Fitting an antibody to an XRE-family transcriptional regulator

The target, an XRE-family transcriptional regulator or one domain of it: MLDNRLVAPYFPPCHYLAMAGKSFRDRVLAEIKERNISKADLSRRSGVPYHAIDKFLKREGASTNADNARALANVLGLSVDDDQAYEELRELFYQLDEEQRKFLIASVRGLVG

The starting binder, an antibody Fv: VH: EVQLVESGGGLIQPGGSLRLSCAASGLTLSDSAISWVRQAPGKGLEWVSVIFDSGSTDYADSVKGRFTISRDNSKNTLYLQMNSLRAEDTAVYYCARSGEDSESWGQGTLVTVSS VL: DIQMTQSPSSLSASVGDRVTITCQASQDISNYLNWYQQKPGKAPKLLIYDSDELQTGVPSRFSGSGSGTDFTFTISSLQPEDIATYYCQQGYNERLTFGQGTRLEIK

Backbone model:
């Protein structure tokens, strides 16, 4: 069920597919570039301090707190749930034996392909 | 590496005008929020103004309407136009990029407003 | 504007002492509080950002803590080169305000 929420039920726009598997930080960067939104404009519209946005975006792998993430996601129309769905999938994957993991990977390849 | 160099300070009479410059190297001013911060002799630090990557600006209440921050991206230079100067504007003026790993301050330029 | 009240305004301590400086914001600023060191004739130097994050190259004897409105800066063992004036500064909004400073001297 979670995978269906991350991918549209038919052929989503190309930018959704290009963003699959990217971190929330990378999705924010891509979205502001695509929409030509400055960090200052994002700060004004989200209520997140400019310096918090600048710190978050300037470093590969940076994270931000849940309140700031929600505020940015709301302005940009992004889903923070993508990270939660990935974490749930990771947890479920570790519960599988090797044969089940192979089956899961094959199934996922079929869905991507 | 990153350098910020202020210039344009000097002695001016009250009511006069002066333009400060901050030449940047090793960073692109249009990618950052850059501030002017001043320090009166023997006193603490006072934020004066900021210009953001978007070009939007803000000012301390004590200088609003008299000072104008601007940026020339082709010269990678920040300016502070100071009009209607008062004795209480006497200070060393710094340009600074605030930021944890990328914090940079110039050495400052002295503005003295005196009869 | 967010007012930053720093205490004490001056402080004298011996080499090796633990030194504590406090800063209080007039409203909740989360953890967006920085600490600067300034020596005479020099530009300020950032020591700590976001309340408790040590800037690269800053000795580990410097530390910070706090969130909301009350913040603390500590030097665990004062050294002679720590003679300076220390400032807190809020980074919560675009109007970056400083505390009035704490002048630190060695006895």
């Amino acid at each position: 069920m979670l995978d269906n929420r991350l991918v549209a039920p038919y052929f989503p726009p190309c930018h959704y597919l290009a963003m699959a598997g990217k971190s929330f930080r990378d999705r924010v960067l891509a979205e502001i570039k695509e929409r030509n939104i400055s960090k200052a404009d994002l700060s004004r519209r989200s209520g997140v301090p400019y310096h918090a946005i600048d710190k978050f975006l300037k470093r590969e792998g940076a994270s931000t707190n849940a309140d700031n993430a929600r505020a940015l996601a709301n302005v940009l129309g992004l889903s923070v749930d993508d990270d939660q769905a990935y974490e749930e999938l990771r947890e479920l994957f570790y519960q599988l034996d090797e044969e089940q993991r192979k089956f899961l990977i094959a199934s996922v390849r079929g869905l991507v392909g | 590496e990153v350098q910020l160099v202020e210039s344009g300070g000097g002695l001016i009479q009250p009511g006069g005008s002066l333009r400060l410059s901050c030449a940047a190297s090793g960073l692109t001013l249009s990618d950052s929020a850059i501030s002017w911060v001043r320090q009166a002799p023997g006193k603490g630090l006072e934020w004066v103004s900021v210009i953001f990557d978007s070009g939007s600006t803000d000012y301390a209440d004590s200088v609003k309407g008299r000072f104008t921050i601007s940026r020339d991206n082709s010269k990678n230079t920040l300016y502070l136009q100071m009009n209607s100067l008062r004795a209480e504007d006497t200070a060393v003026y710094y340009c600074a990029r605030s930021g944890e790993d990328s914090e940079s301050w110039g050495q400052g330029t002295l503005v003295t407003v005196s009869s | 504007d967010i007012q930053m009240t720093q205490s004490p305004s001056s402080l004298s301590a011996s080499v090796g002492d633990r030194v504590t400086i406090t800063c209080q914001a007039s409203q909740d600023i989360s953890n967006y509080l920085n600490w600067y060191q300034q020596k005479p004739g020099k530009a300020p130097k950032l020591l700590i950002y976001d309340s408790d994050e040590l800037q690269t190259g800053v000795p580990s004897r410097f530390s910070g803590s706090g969130s909301g409105t009350d913040f603390t800066f500590t030097i665990s063992s004062l050294q002679p080169e720590d003679i300076a004036t220390y400032y807190c500064q809020q980074g919560y909004n675009e109007r970056l305000t400083f505390g009035q400073g704490t002048r630190l001297e060695i006895k």

The target site takes in Lys39, Ala40, Asp41, Arg44, Tyr50, His51, Ala52, Asp54, Lys55, Lys58 and Asn68 in helices, and Ser38, Pro49, Arg59 and Asn65 in loops. Antibody residues are marked heavy or light and numbered sequentially along each chain. All structures and binding effects here are computed, not measured. Each mutant is made from and compared with the incumbent, the best design so far.

In CDR-H2, heavy Asp53 hydrogen-bonds to the target's Lys39 backbone and Tyr50, and heavy Ser54 grazes Ser38, Ala40 and Asp41. Heavy Gly99, in CDR-H3, makes no lasting contact. What verdict would you give heavy D53E, S54D and G99R together? Favourable: predicted binding goes up, and this mutant becomes the incumbent. Heavy Glu53 adds a hydrogen bond to the Ala40 backbone, while heavy Asp54 bonds to Ser38 and forms a salt bridge with Arg44. Heavy Arg99 pairs with the target's Asp54, though it lies near the like-charged Lys58. Better charge pairing probably helps, but no single edit can claim the gain.

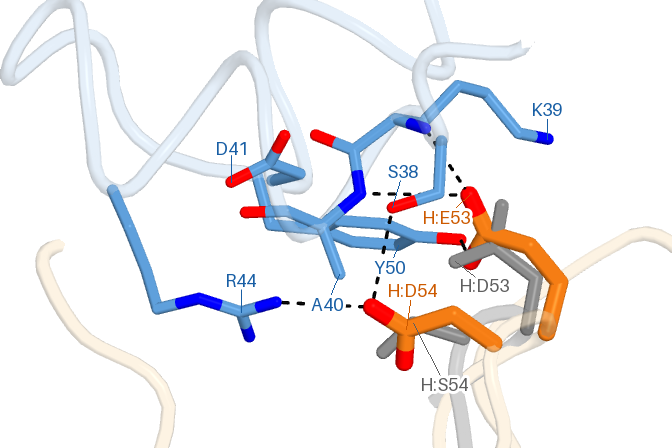
Heavy D53E and S54D near Ser38, Lys39, Ala40, Arg44 and Tyr50, with old side chains gray, new ones orange and target residues blue. Here and below, any dashes link polar atoms that lie close in one sampled model; the text goes by what most predictions agree on, which may be fewer bonds.

Light Leu96, in CDR-L3, rests against the target's His51. Can light L96V be regarded as beneficial? No, it is predicted to be inconsequential, and the incumbent stays. The shorter valine loses touch with His51, and the salt bridge to Arg44 passes from heavy Asp54 to light Glu94. The leucine contact seems to be worth little.

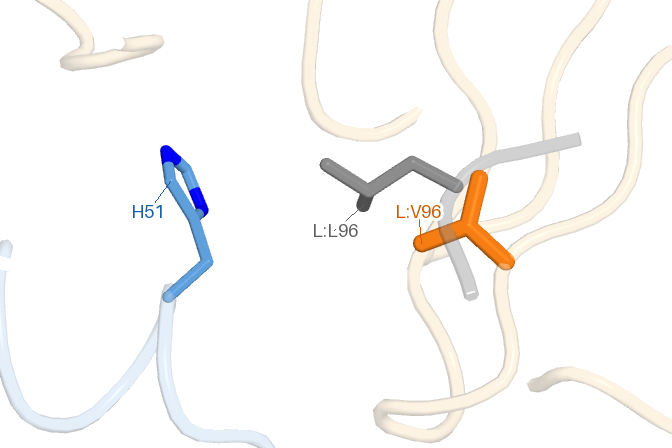
Light L96V beside the target's His51.

Heavy Asp54 holds the target's Ser38 and Arg44, while light Tyr32, in CDR-L1, lies against Pro49 and Ala52 and hydrogen-bonds to Asn68. Do heavy D54T and light Y32H undermine what the incumbent does well? Yes, predicted binding falls sharply, and the mutant cannot be placed reliably on the target. Threonine lacks the charge to pair with Arg44, and histidine may be too short to reach Asn68. Either or both could be responsible.

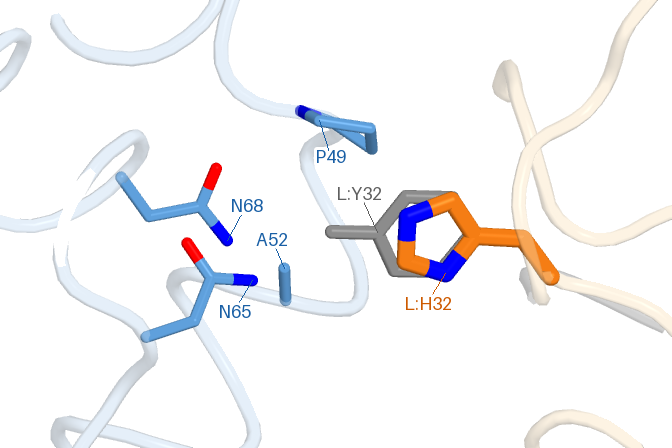
Light Y32H, overlaid on the earlier pose, near the target's Pro49, Ala52, Asn65 and Asn68.

Heavy Phe52, in CDR-H2, sits against the target's Ala40 and Tyr50. How would you judge heavy F52V? Very unfavourable: predicted binding drops steeply, and no dependable binding arrangement emerges. A small, branched valine probably cannot cover the surface that the ring does.

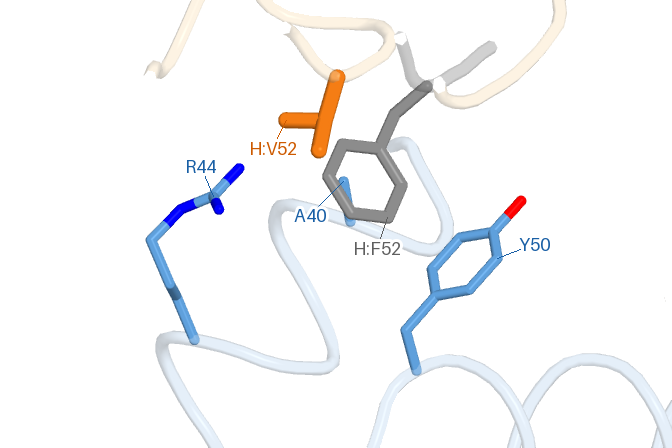
Heavy F52V with the target's Ala40, Arg44 and Tyr50.

Heavy Glu53 touches the target's Ser38 and hydrogen-bonds to Tyr50 and the backbone of Lys39 and Ala40. Is heavy E53M beneficial? No, it is predicted to be severely detrimental, leaving the antibody's placement uncertain. Methionine is similar in length but a poor hydrogen-bond acceptor, so it probably occupies the space without satisfying these polar groups.

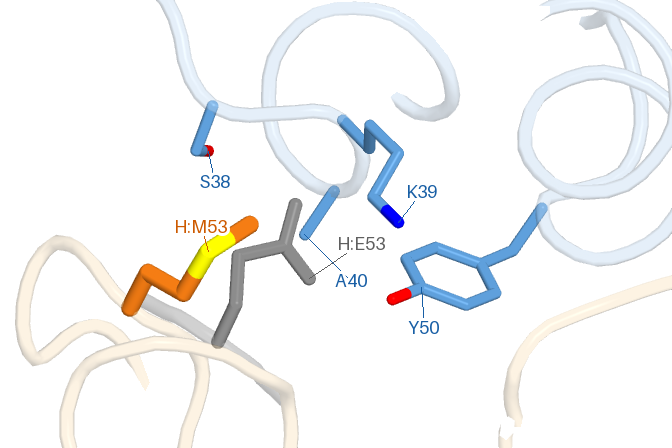
Heavy E53M among the target's Ser38, Lys39, Ala40 and Tyr50.

Heavy Asp58, in CDR-H2, has no sustained contact with the target. Does heavy D58Q undermine the incumbent? No, it builds on it, with better predicted binding, and is carried forward. The glutamine makes no lasting contact either. Elsewhere, light Glu94 gains a salt bridge with Arg44, heavy Asp101 meets Lys58, and heavy Glu53 leaves Ser38. The effect seems indirect, and the contacts do not reveal its cause.

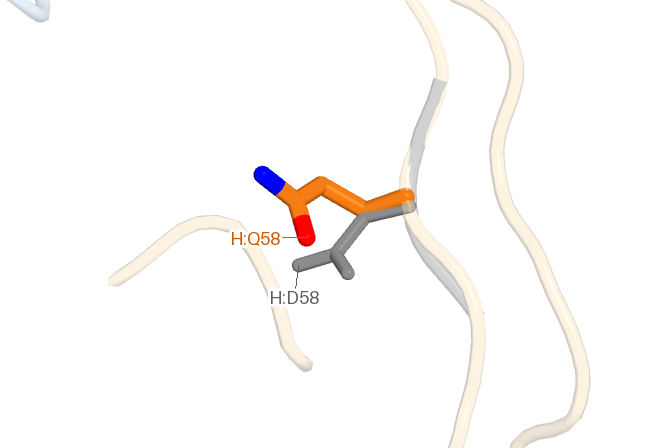
Heavy D58Q, with no target residue near enough to be drawn.

Heavy Glu53 bonds to the target's Lys39, Ala40 and Tyr50, heavy Arg99 pairs with the target's Asp54, and light Tyr32 meets Pro49 and Asn68. What is your verdict on heavy E53G and R99F with light Y32I? Unfavourable: predicted binding goes down. The antibody shifts, with heavy Phe99 against Tyr50 and His51, light Ile32 against Pro49 and His51, and heavy Gly53 out of contact. The new packing, even with fresh salt bridges to Lys58 and Arg59, apparently fails to repay the lost polar bonds.

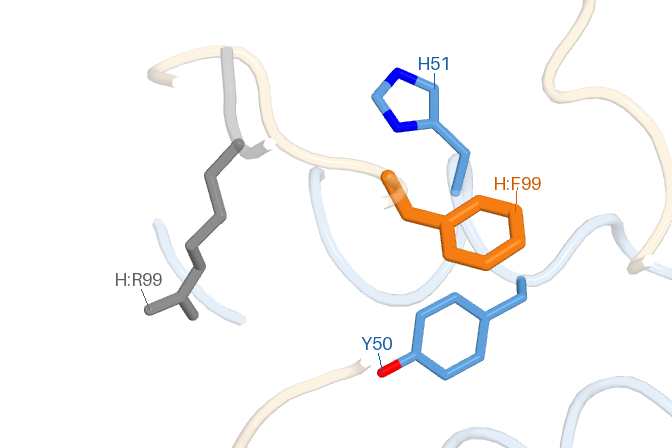
Heavy R99F near the target's Tyr50 and His51, with the old binder overlaid on the new pose.

Heavy Ser32, in CDR-H1, brushes the target's Lys39, Tyr50 and Asp54, and light Leu96 now only skims His51. Can heavy S32N with light L96W be called beneficial? No, the pair is detrimental to predicted binding. Neither new side chain holds a contact, and neighbouring heavy Ala33 loses its backbone hydrogen bond to Tyr50. One or both larger residues may fit poorly and disturb the loops.

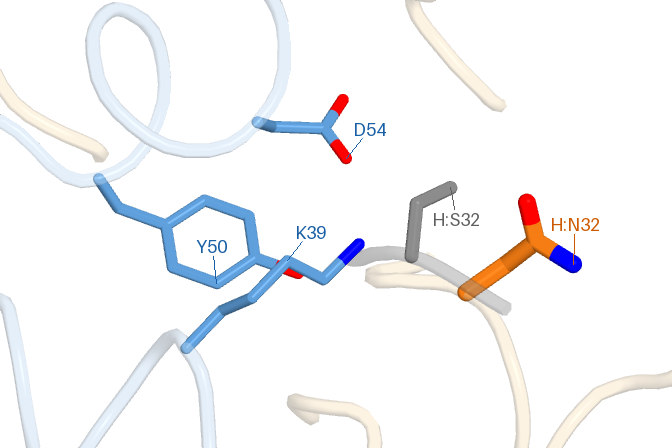
Heavy S32N near the target's Lys39, Tyr50 and Asp54.

Heavy Phe52 still lies against the target's Ala40 and Tyr50. Does heavy F52I undermine the incumbent? Yes, predicted binding suffers badly, with no trustworthy model of the complex. Isoleucine is larger than valine and strongly hydrophobic, yet fares similarly, which suggests that the flat ring matters more than greasiness alone.

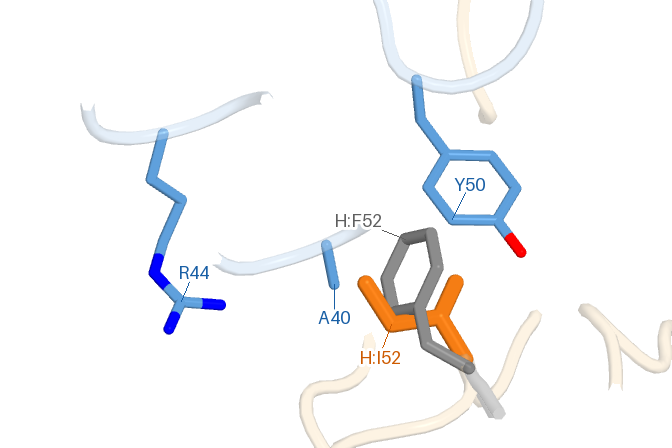
Heavy F52I with the target's Ala40, Arg44 and Tyr50.

What verdict would you give heavy F52Y, at the same contact with Ala40 and Tyr50? Unfavourable: predicted binding goes down, though less than with valine or isoleucine. Tyrosine keeps both contacts, while light Asp50 gains a hydrogen bond to His51 and heavy Asp101 loses its contact with Lys58. The ring seems to preserve the fit, but its hydroxyl may be awkward to accommodate.

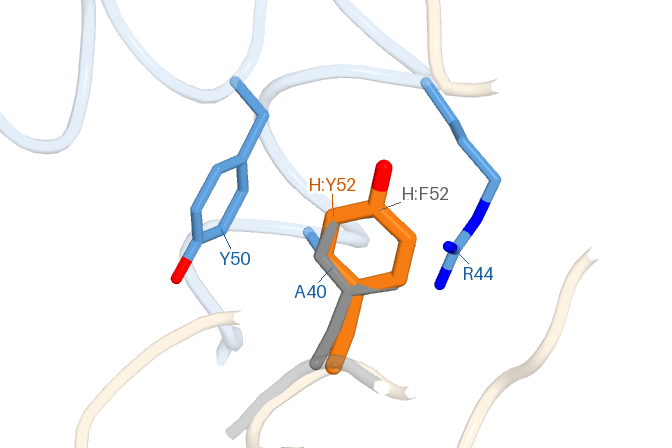
Heavy F52Y with the target's Ala40, Arg44 and Tyr50.

Heavy Glu100, in CDR-H3, leans on the target's Lys55, and light Asp50, in CDR-L2, forms a salt bridge with that lysine. Are heavy E100W and light D50Y beneficial? No, together they are predicted to be highly detrimental. The tryptophan only grazes His51, and the tyrosine touches Lys55 without pairing with its charge. Replacing both acids with bulky rings probably suits this basic patch poorly, though the blame cannot be divided.

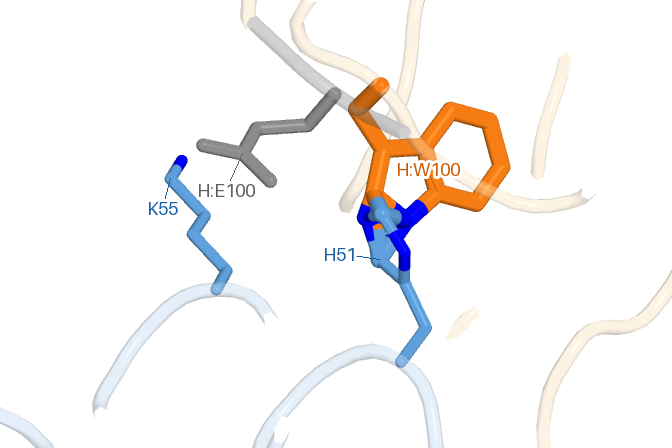
Heavy E100W near the target's His51 and Lys55.

Light Leu96 remains in only faint contact with the target's His51. Does light L96Y undermine the incumbent? No, it improves predicted binding and becomes the new incumbent. The tyrosine settles against His51 with no other notable change in contacts, so its longer, flat side chain probably closes a gap that leucine and valine leave.

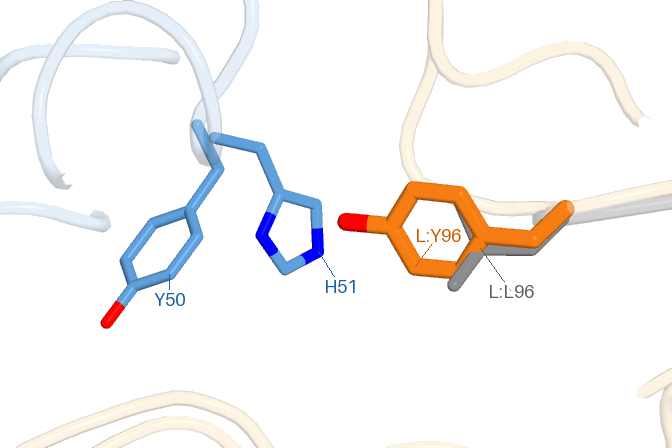
Light L96Y beside the target's Tyr50 and His51.

Heavy Glu100 now touches the target's Lys55 and pairs with Arg59, while light Tyr92, in CDR-L3, just reaches Pro49. How would you judge heavy E100G with light Y92L? Favourable: predicted binding goes up, and both edits are kept. Glycine only skims His51 and Lys55, and leucine stays marginal at Pro49. However, heavy Asp101 gains contact with Lys55, and heavy Arg99 no longer has its charge close to that of Lys58. Glycine may let CDR-H3 settle better, although neither edit is tested alone.

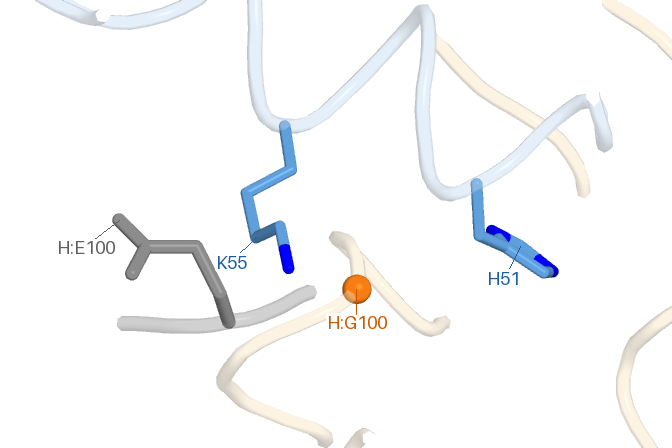
Heavy E100G near the target's His51 and Lys55, with the old binder overlaid on the new pose.

Heavy Arg99 pairs with the target's Asp54, and its CDR-H3 neighbour heavy Asp101 touches Lys55 and forms salt bridges with Lys58 and Arg59. Can heavy R99N and D101W be regarded as beneficial? No, they cut predicted binding heavily. Asparagine keeps a hydrogen bond to the target's Asp54, while tryptophan lies against His51, which light Tyr96 no longer contacts. The loss of the loop's salt bridges is a likely cause, and the displaced tyrosine may add to it.

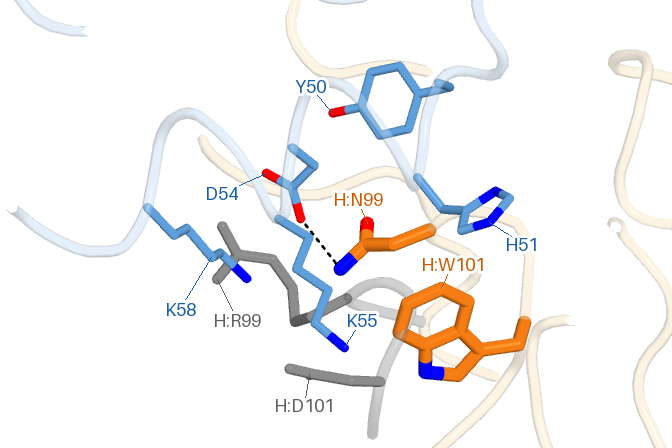
Heavy R99N and D101W near the target's Tyr50, His51, Asp54, Lys55 and Lys58, with the old binder overlaid on the new pose.

Light Tyr96 rests against the target's His51. Does light Y96F undermine the incumbent? No, it keeps pace in predicted binding, and the tyrosine is retained. Phenylalanine makes the same contact, suggesting that the ring does the work and the hydroxyl is dispensable.

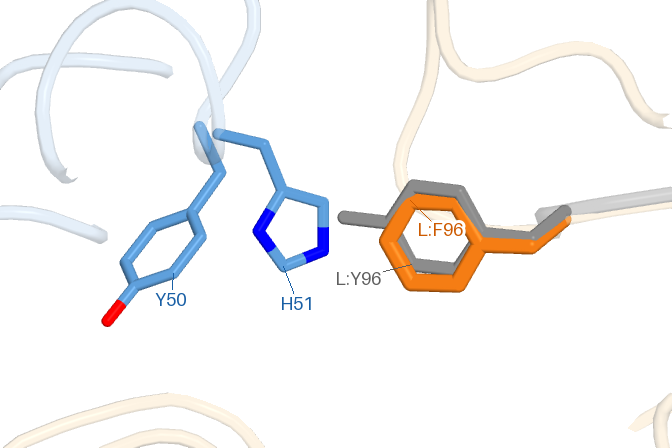
Light Y96F beside the target's Tyr50 and His51.

Heavy Ser98, in CDR-H3, brushes the target's His51 and Asp54, heavy Arg99 pairs with that aspartate and touches Lys58, and light Tyr96 meets His51. What verdict would you give heavy S98M and R99P with light Y96W? Unfavourable: predicted binding goes down. Methionine reaches His51, but proline only grazes it and tryptophan makes no lasting contact. The salt bridge to the target's Asp54 disappears, as does that between heavy Asp101 and Lys58. These losses plausibly outweigh the new packing, and proline may also constrain the loop.

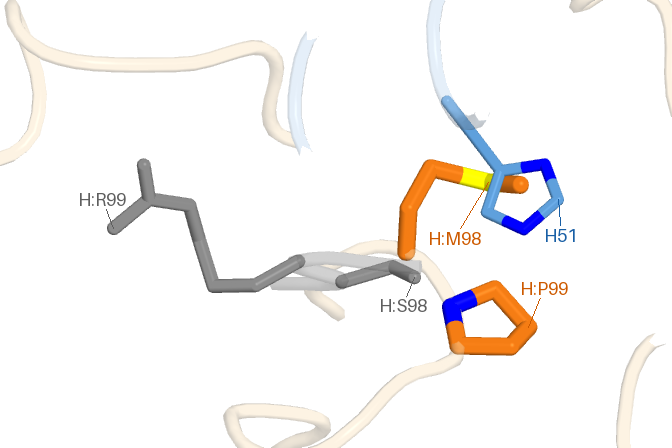
Heavy R99P and S98M near the target's His51, with the old binder overlaid on the new pose.

Heavy Asp31, in CDR-H1, bonds through its backbone to the target's Lys39, heavy Glu53 holds Lys39, Ala40 and Tyr50, and light Leu92 skims Pro49. Are heavy D31S and E53D with light L92F beneficial? No, they are predicted to be inconsequential, and the incumbent stays. All three positions keep their contacts. This makes sense if heavy 31 works through its backbone, either acid serves at heavy 53, and light 92 is peripheral.

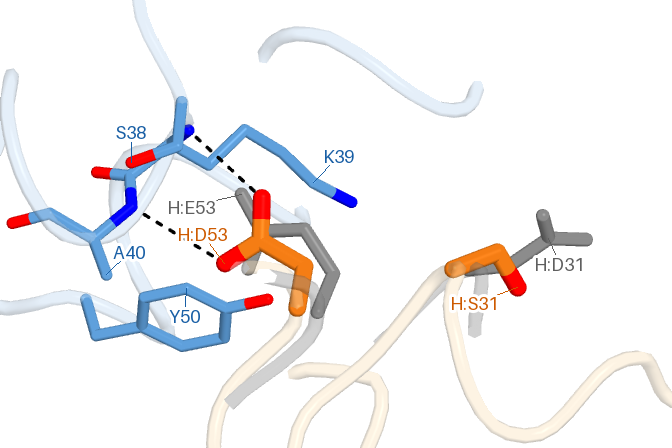
Heavy E53D and D31S near the target's Ser38, Lys39, Ala40 and Tyr50.

The best design overall carries heavy D53E, S54D, D58Q, G99R and E100G with light Y92L and L96Y. It is predicted to bind far better than the starting antibody, and its interface is modelled with confidence.

Its sequence: VH: EVQLVESGGGLIQPGGSLRLSCAASGLTLSDSAISWVRQAPGKGLEWVSVIFEDGSTQYADSVKGRFTISRDNSKNTLYLQMNSLRAEDTAVYYCARSRGDSESWGQGTLVTVSS VL: DIQMTQSPSSLSASVGDRVTITCQASQDISNYLNWYQQKPGKAPKLLIYDSDELQTGVPSRFSGSGSGTDFTFTISSLQPEDIATYYCQQGLNERYTFGQGTRLEIK

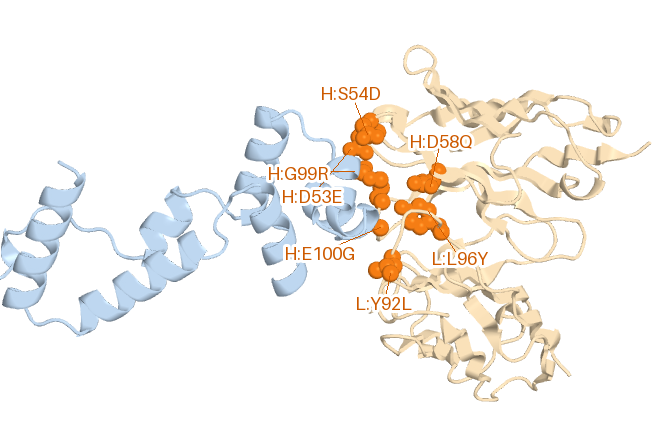
The whole final complex, with the target pale blue, the binder pale orange and side chains that differ from the start as orange spheres.

For this target, the predictions favour well-fitted rings surrounded by matched charges. Single edits give the clearest guidance: phenylalanine at heavy 52 against Ala40 and Tyr50, an acid at heavy 53 for Tyr50 and the Lys39 and Ala40 backbone, and tyrosine or phenylalanine at light 96 against His51. Glutamine is preferred to aspartate at heavy 58, for reasons that remain unclear.

With less certainty, since the evidence comes from combined edits or contacts alone, they favour acids facing the target's basic residues: heavy Asp54 and light Glu94 at Arg44, light Asp50 at Lys55, and heavy Asp101 at Lys58 and Arg59. Heavy Arg99 complements the target's Asp54, and light Tyr32 spans Pro49 and Asn68. Heavy 100 can do without a side chain, and heavy 31 and light 92 appear tolerant.

The predictions argue against valine, isoleucine or even tyrosine at heavy 52, methionine at heavy 53, and trading charged pairs for bulky rings. Tryptophan at light 96 also looks unpromising, as it finds no lasting contact in either mutant that carries it.